A flat stretch of β-strands offers a binder little to reach into, so any grip has to come from matching the side chains that project from it. The site studied here, on an IPT/TIG domain-containing protein from a Gemmatimonadota bacterium, mixed long basic side chains with small polar and aliphatic ones, and posed the problem of satisfying charge, hydrogen bonding and nonpolar packing close together. The binder was a nanobody. All structures and outcomes described here were computed predictions, not laboratory measurements.

The target sequence was: MPGSYALKSFCSGTKPDRAGTSGNNITITGTNAIGNFSASVTSQGITTNYSGTYSTTPPDGITVHLTSPLPTDLVGTYRLRNDSLAVSGTVAGQRLSLVGTRVP

The starting nanobody was: QVQLQESGGGLVQPGGSLRLSCAASGDISDFLILGWYRQSPGKQRELVATINYFGDTNHVYSVKGRFTISRENAKNAWYLQMNSLKPEDTGVYYCHAWDFDDRDSWGQGTQVTVSS

Co-folded model of the target and the binder:
Amino acid sequence: MPGSYALKSFCSGTKPDRAGTSGNNITITGTNAIGNFSASVTSQGITTNYSGTYSTTPPDGITVHLTSPLPTDLVGTYRLRNDSLAVSGTVAGQRLSLVGTRVP
Amino acid sequence: QVQLQESGGGLVQPGGSLRLSCAASGDISDFLILGWYRQSPGKQRELVATINYFGDTNHVYSVKGRFTISRENAKNAWYLQMNSLKPEDTGVYYCHAWDFDDRDSWGQGTQVTVSS
């Protein structure tokens, strides 16, 4: 799971996907089981920096503990294969999904 | 790598509707992103809509509310329902797919012409 990922898709509730040529990214450190992440997401000219931790539970469970900008948890599922990561879950009753590919 | 083939293009009057289909040569249920792009004469190919692995969709602002992407994994296909068509929607529409092995595939394109 560690590495830098370009976001190909990011959906939150009924809001539009922000993926594309804008350079939205996620950096992950640690292991497949536990680690830290940081992300830079730009929407409508505003960049938000996110950070937190994650842990996984076999076979495909993930918990994400966002610590910035506001503490919140996502509980959901993930898939990791080669250079691609997909995560889906619920945050405060809202569906969230993201999909990214590893970059050098 | 799968092969992709578009269908459903044609000539339509402004305000009309078309439904584009992309047929894949293999299983699409495990694909990261499925999409539609279009290219108008003299312009670069541009994104129209995507549907991700989880079925969540995104549409560019110029088509939001008029176009709807959907996927049908059981038929190895995805679609673009185009309503309230305008002359500026004229172009060649391409289906596109990203798989989990960091490979992308493109269709050959289907012509959509919106004119009175």
């Amino acid at each position: 799971m560690p590495g830098s990922y370009a976001l190909k898709s990011f959906c939150s509730g009924t809001k539009p996907d922000r993926a594309g040529t804008s350079g939205n990214n996620i950096t992950i450190t640690g292991t497949n089981a536990i680690g830290n992440f940081s992300a830079s997401v730009t929407s409508q000219g505003i960049t938000t920096n996110y950070s937190g931790t994650y842990s996984t539970t076999p076979p495909d469970g993930i918990t994400v503990h966002l610590t910035s900008p506001l503490p919140t948890d996502l509980v959901g599922t993930y898939r990791l294969r080669n250079d691609s990561l997909a995560v889906s879950g619920t945050v405060a009753g809202q569906r969230l999904s993201l999909v990214g590919t590893r970059v050098p | 790598q799968v092969q992709l083939q578009e269908s459903g293009g044609g000539l339509v009057q402004p305000g009309g509707s078309l439904r584009l289909s992309c047929a894949a040569s293999g299983d699409i249920s495990d694909f990261l992103i499925l999409g539609w792009y279009r290219q108008s004469p003299g312009k670069q190919r541009e994104l129209v809509a995507t549907i991700n692995y989880f079925g969540d969709t995104n549409h560019v602002y110029s088509v939001k509310g008029r176009f709807t992407i959907s996927r049908e994994n059981a038929k190895n296909a995805w679609y673009l329902q185009m309503n309230s068509l305008k002359p500026e929607d004229t172009g060649v529409y391409y289906c596109h797919a990203w798989d989990f092995d960091d490979r992308d595939s493109w269709g050959q394109g289907t012509q959509v012409t919106v004119s009175s």

Residues were numbered sequentially along each chain, not by an antibody scheme. Each variant was built on, and compared with, the current lead, which was initially the starting design.

Introducing N52G and D56S together in CDR2 was predicted to lower binding. N52 had hydrogen-bonded to target S9 and S97 and packed against S9 and V99, while D56 had formed a salt bridge with target R95, a hydrogen bond to S97 and a contact with C11. The variant could not be placed reliably on the target. Loss of this polar network was a plausible cause, although the two substitutions could not be separated.

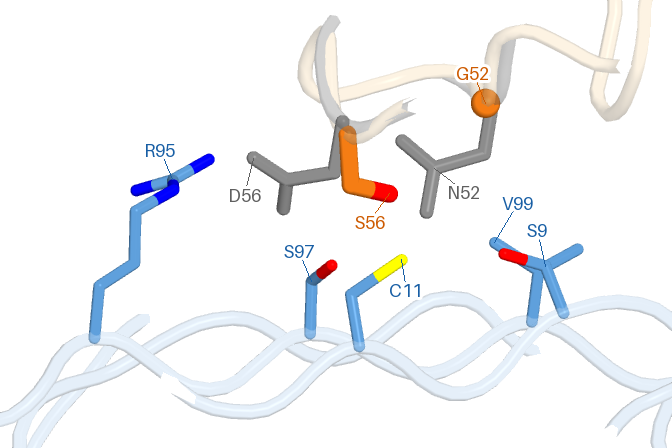
N52G and D56S laid onto the earlier pose near target S9, C11, R95, S97 and V99, with old side chains gray, new ones orange and target residues blue. These views use one predicted model apiece and draw its polar contacts as dashes; the discussion ignores those that don't recur across predictions.

Modeling suggested that, upon D56P alone, the binder lost affinity. No dependable binding mode emerged. Proline has no carboxylate to offer target R95 or S97, and its ring may also have constrained the CDR2 backbone.

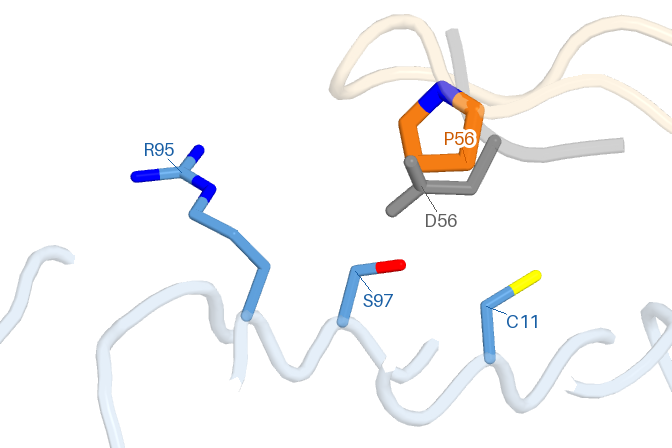
D56P beside target C11, R95 and S97.

D56E in the binder weakened predicted binding, again leaving its placement uncertain. Glutamate keeps the charge but carries it one methylene farther out. Negative charge alone thus seemed insufficient, and the shorter reach of aspartate probably mattered for engaging target R95 and S97 at once.

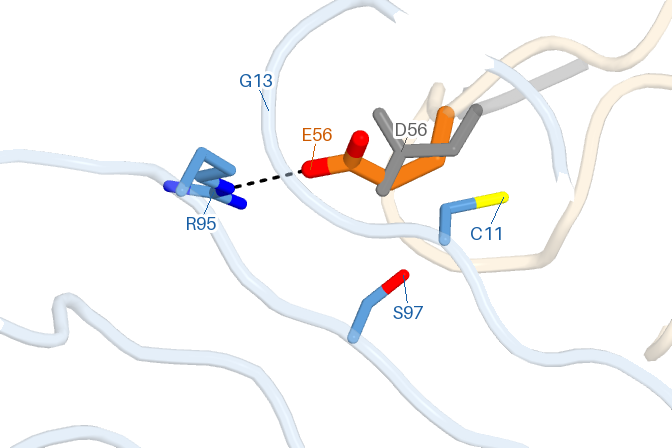
D56E with target C11, G13, R95 and S97.

Introducing F100W and D101Y in CDR3 was predicted to raise binding, and this variant became the current lead. W100 kept the phenylalanine's packing against target R79, R81, S84 and A86 and its backbone hydrogen bond to S84. Y101 rested against target N82, to which the aspartate had hydrogen-bonded. Elsewhere, binder W98 gained contact with target V99 and T101, while L32 left target S84 and N58 lost a hydrogen bond to the backbone of target D17. Broader aromatic surfaces may have covered the site better, but this comparison could not credit either substitution individually.

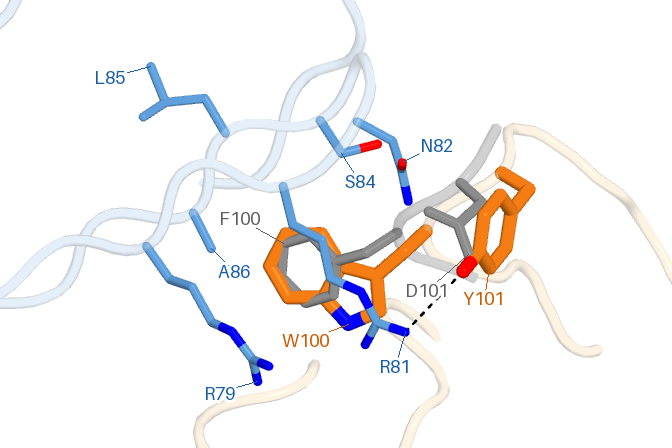
F100W and D101Y against target R79, R81, N82, S84, L85 and A86.

Modeling suggested that, upon W100H, the binder lost much of its affinity. The tryptophan had lain across target R79, R81, S84 and A86, whereas the histidine variant had no well-defined pose. Arginine side chains stack favorably on broad aromatic rings, and a small, polar imidazole was probably a poor replacement.

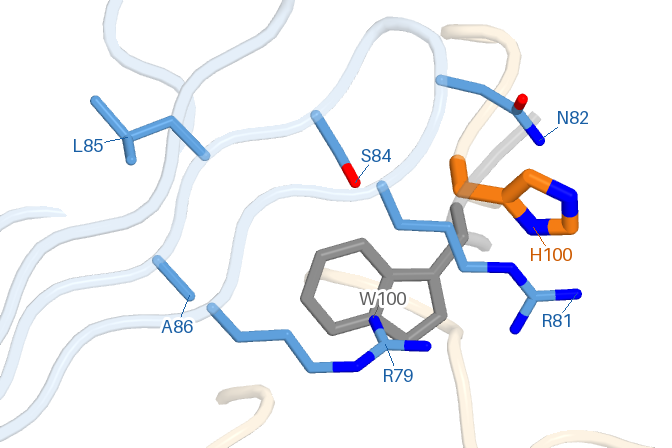
W100H near target R79, R81, N82, S84, L85 and A86.

I33G in CDR1 of the binder greatly weakened predicted binding. The isoleucine had packed on target K8 and S9, and without it the complex could not be modeled with confidence. Glycine removes the side chain and loosens the backbone, either of which could have contributed.

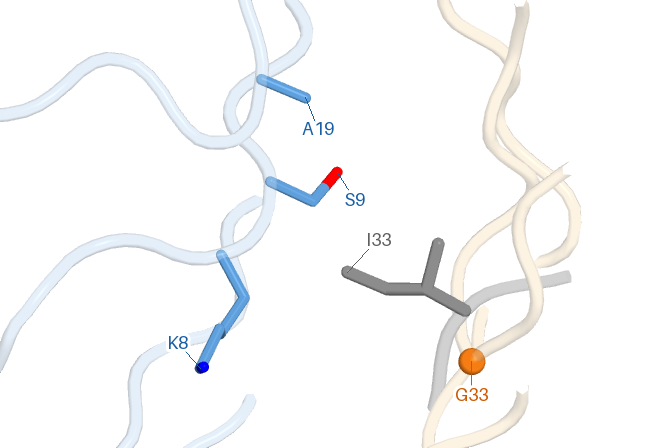
I33G near target K8, S9 and A19.

Introducing I33Q and N58D was predicted to lower binding, and no reliable arrangement was found. Glutamine put a polar amide where isoleucine had met target K8 and S9, while N58, in CDR2, had only grazed target F10, C11 and T14 to P16. The change at binder position 33 was the likelier cause, though the added charge could not be excluded.

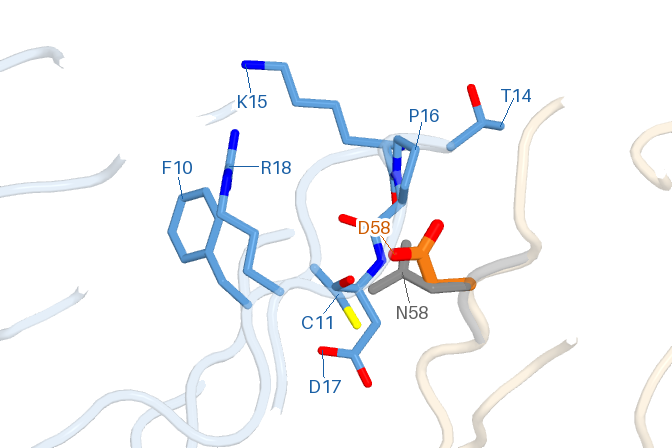
N58D laid onto the earlier pose, beside target F10, C11 and T14 to R18.

Modeling suggested that, upon L32W in CDR1, the binder retained about the same affinity. Leucine had packed only on target V99; tryptophan also reached R79, R81, A86 and S84, hydrogen-bonding to the last. The pose shifted, however. Binder W100 lost its hold on target S84 and made a backbone hydrogen bond to N82 instead, Y101 left N82, and binder D102 gained a hydrogen bond to S84 but approached the like-charged target D83. The new contacts apparently replaced old ones without a net benefit, and L32 was kept.

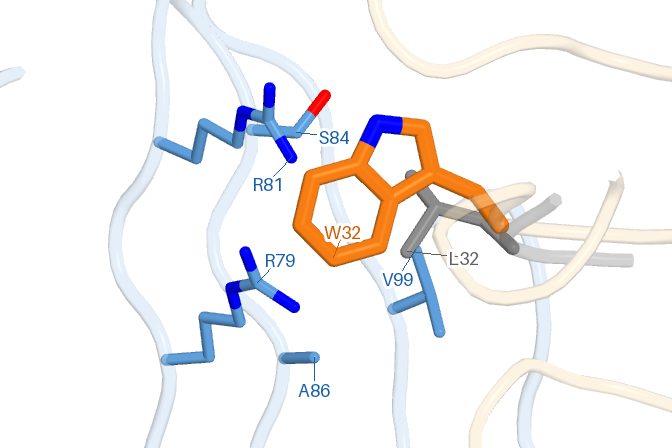
L32W with target R79, R81, S84, A86 and V99.

T50R with F54I in the binder's CDR2 sharply weakened predicted binding and left the docking unresolved. T50 had made no consistent contact, whereas F54 had covered target A86, V87, S88 and S97. A branched isoleucine may have fitted this shallow patch poorly, but an extra arginine facing a basic site could also have been responsible.

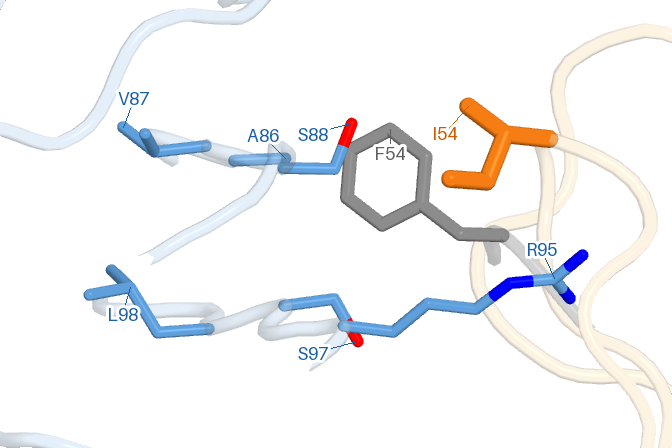
F54I over target A86, V87, S88, R95, S97 and L98.

Introducing L32R was predicted to lower binding markedly. Leucine's contact with target V99 gave way to a complex with no trustworthy pose. Since bulky tryptophan had been tolerated here, charge seemed a better explanation than size, particularly with target K8, R79 and R81 in the vicinity.

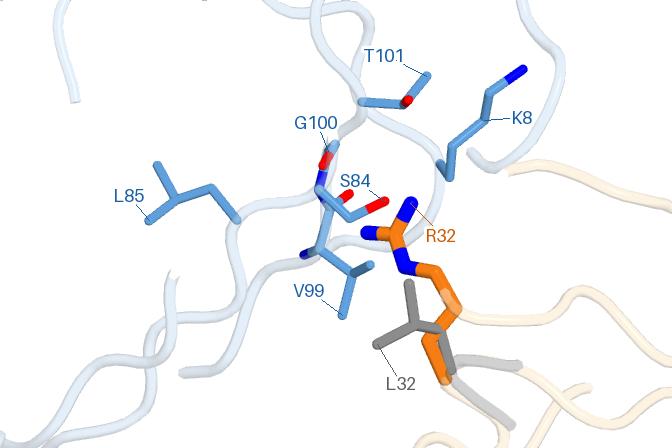
L32R laid onto the earlier pose near target K8, S84, L85, V99, G100 and T101.

Modeling suggested that, upon N58E and D99Y, the binder lost affinity and no longer docked convincingly. Both residues had been peripheral, with N58 skirting the target around C11 and P16, and D99, in CDR3, just brushing target S84. These faint contacts did not explain the result.

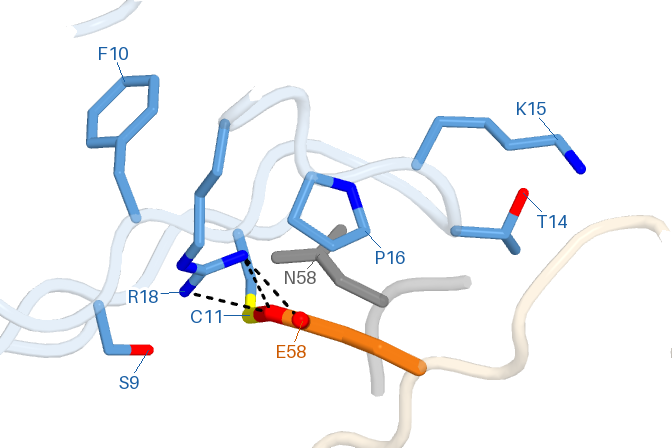
N58E near target S9, F10, C11, T14, K15, P16 and R18.

Y101F in the binder left predicted binding essentially as it was. Phenylalanine packed on target N82 as tyrosine had, although binder W98 lost contact with target V99. The hydroxyl therefore appeared dispensable in this background, and the current lead kept Y101.

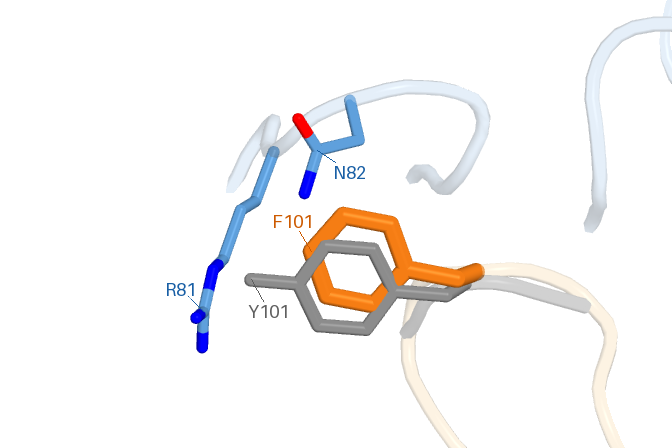
Y101F beside target R81 and N82.

Introducing I33L was predicted to raise binding, and the substitution was carried forward. Leucine packed on target K8 but, unlike isoleucine, not on S9. Binder N58 gained contact with target A19, while L32 lost V99. The contacts offered no clear account of the improvement. Moving the branch point away from the backbone may have eased the fit while preserving the nonpolar bulk that glycine and glutamine lacked.

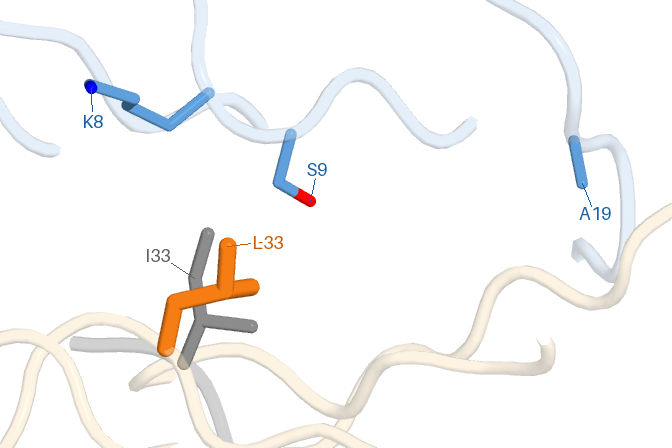
I33L with target K8, S9 and A19.

Modeling suggested that, upon W98L in CDR3, the binder gained affinity, making this variant the current lead. Tryptophan had touched target K8, V99, G100 and T101, and leucine kept only K8. In exchange, binder L32 settled against target S84 and V99, and Y53 packed on target R79. The smaller side chain may have let the neighboring loops seat more closely, so that a residue touching less of the target served the whole interface better.

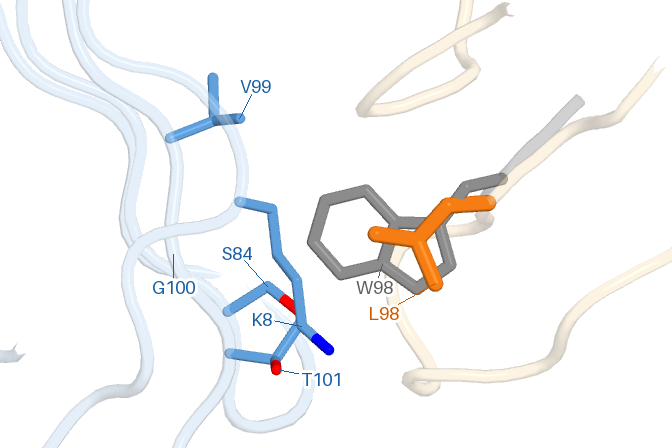
W98L near target K8, S84, V99, G100 and T101.

W100F in the binder, a return to the starting residue, weakened predicted binding. Phenylalanine kept the contacts with target R79, R81, S84 and A86 and the backbone hydrogen bond, but lost L85, which tryptophan reached in this lead. Binder N58 also moved from target A19 to P16. This single substitution indicated that the larger ring was beneficial in its own right, consistent with the histidine result.

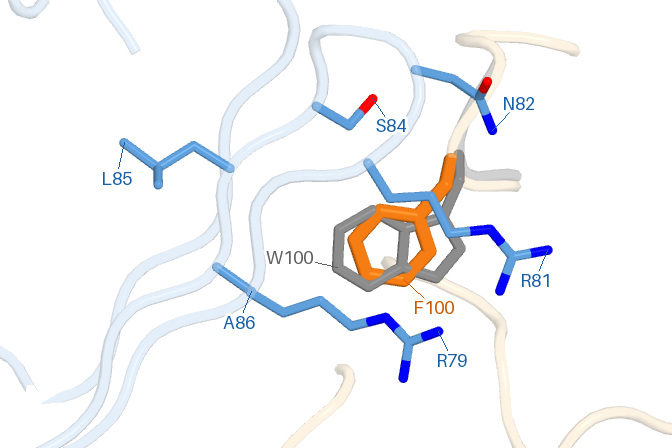
W100F against target R79, R81, N82, S84, L85 and A86.

Introducing D102Y in CDR3 was predicted to lower binding substantially. The aspartate had packed on and hydrogen-bonded to target T101. Tyrosine packed on target D83, T101 and R102 and hydrogen-bonded to the D83 backbone instead. Its wider reach evidently did not compensate, perhaps because the T101 hydrogen bond and a negative charge near a basic surface were both lost.

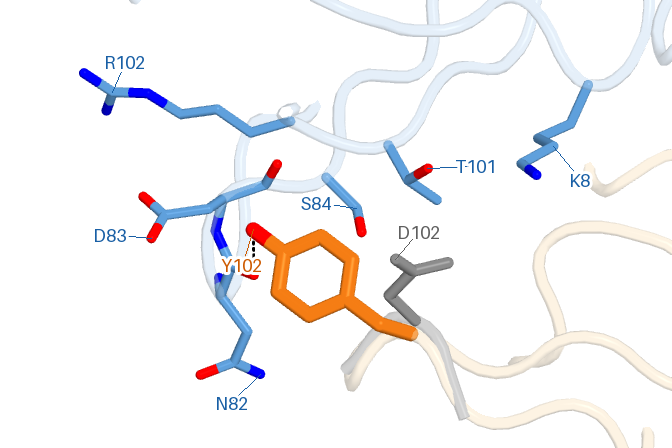
D102Y among target K8, N82, D83, S84, T101 and R102.

Modeling suggested that, upon F54T, the binder lost a large part of its affinity, and its position became uncertain. This variant isolated the phenylalanine lying over target A86, V87, S88 and S97. Such small side chains leave the strands exposed to a flat ring, and threonine was probably too short and polar to cover them.

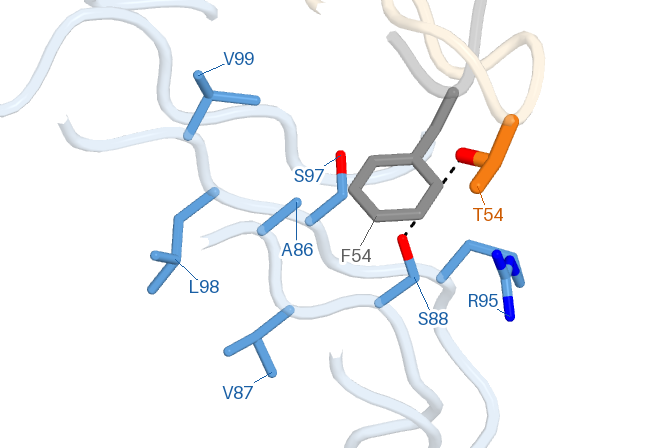
F54T over target A86, V87, S88, R95, S97, L98 and V99.

F54A with W100Q in the binder severely weakened predicted binding, yielding no credible pose. The pair removed both the ring over target A86 to S88 and S97 and the ring over R79, R81 and S84 to A86. Their shares could not be separated, but the result agreed with the single substitutions at both positions.

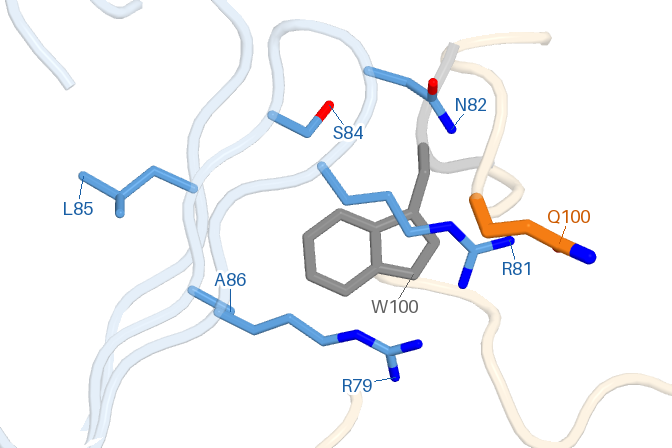
W100Q laid onto the earlier pose near target R79, R81, N82, S84, L85 and A86.

Introducing Y53D in CDR2 was predicted to lower binding considerably. Tyrosine had packed on and hydrogen-bonded to target R79, and aspartate formed a salt bridge with it instead. Binder D30 then lost its own salt bridge to R79, N52 its hydrogen bond to target S9, and N58 its contact with A19. New contacts from L33 to target S9 and D102 to target K8 did not make up the difference. The aspartate seemed to compete for an arginine that was already paired, while giving up aromatic packing.

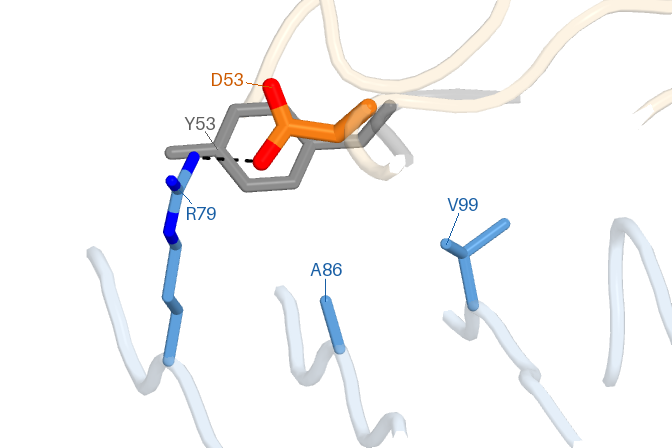
Y53D with target R79, A86 and V99.

The best design overall was therefore the lead established by W98L, carrying I33L, W98L, F100W and D101Y. It was predicted to bind far better than the starting nanobody, although confidence in its modeled interface was only moderate.

Its sequence was: QVQLQESGGGLVQPGGSLRLSCAASGDISDFLLLGWYRQSPGKQRELVATINYFGDTNHVYSVKGRFTISRENAKNAWYLQMNSLKPEDTGVYYCHALDWYDRDSWGQGTQVTVSS

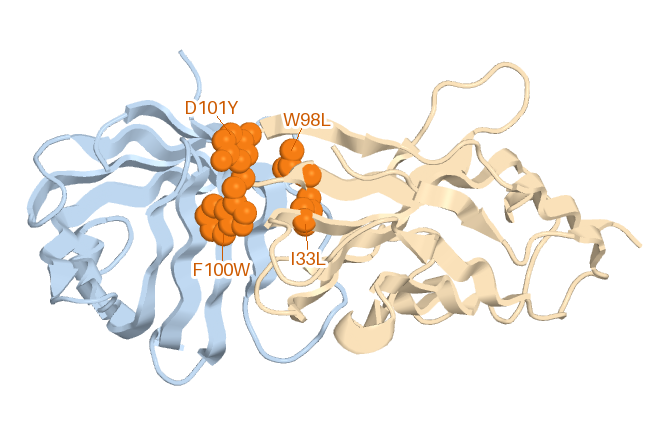
The final complex, with the target pale blue, the binder pale orange and the side chains that differ from the start shown as orange spheres.

Taken together, the predictions favored a binder that laid aromatic rings across the target's strands: W100 over R79, R81 and S84 to A86, F54 over A86 to S88 and S97, and Y53 against R79. At binder position 101, tyrosine and phenylalanine served about equally beside target N82. Leucines were preferred at binder positions 33 and 98, against target K8, and leucine sufficed at 32, against S84 and V99. Around this core, the models favored D56 paired with target R95 and D102 with T101. They also retained D30 with target R79 and R81, and N52 with S9 and S97, though neither was tested alone.

The predictions argued against shrinking the aromatic residues at binder positions 53, 54 and 100, stripping the side chain from 33, placing positive charge at 32, or replacing the aspartates at 56 and 102, even with glutamate in the case of 56. An extra salt bridge or a bulkier side chain brought no expected gain when it displaced contacts that neighboring residues already made.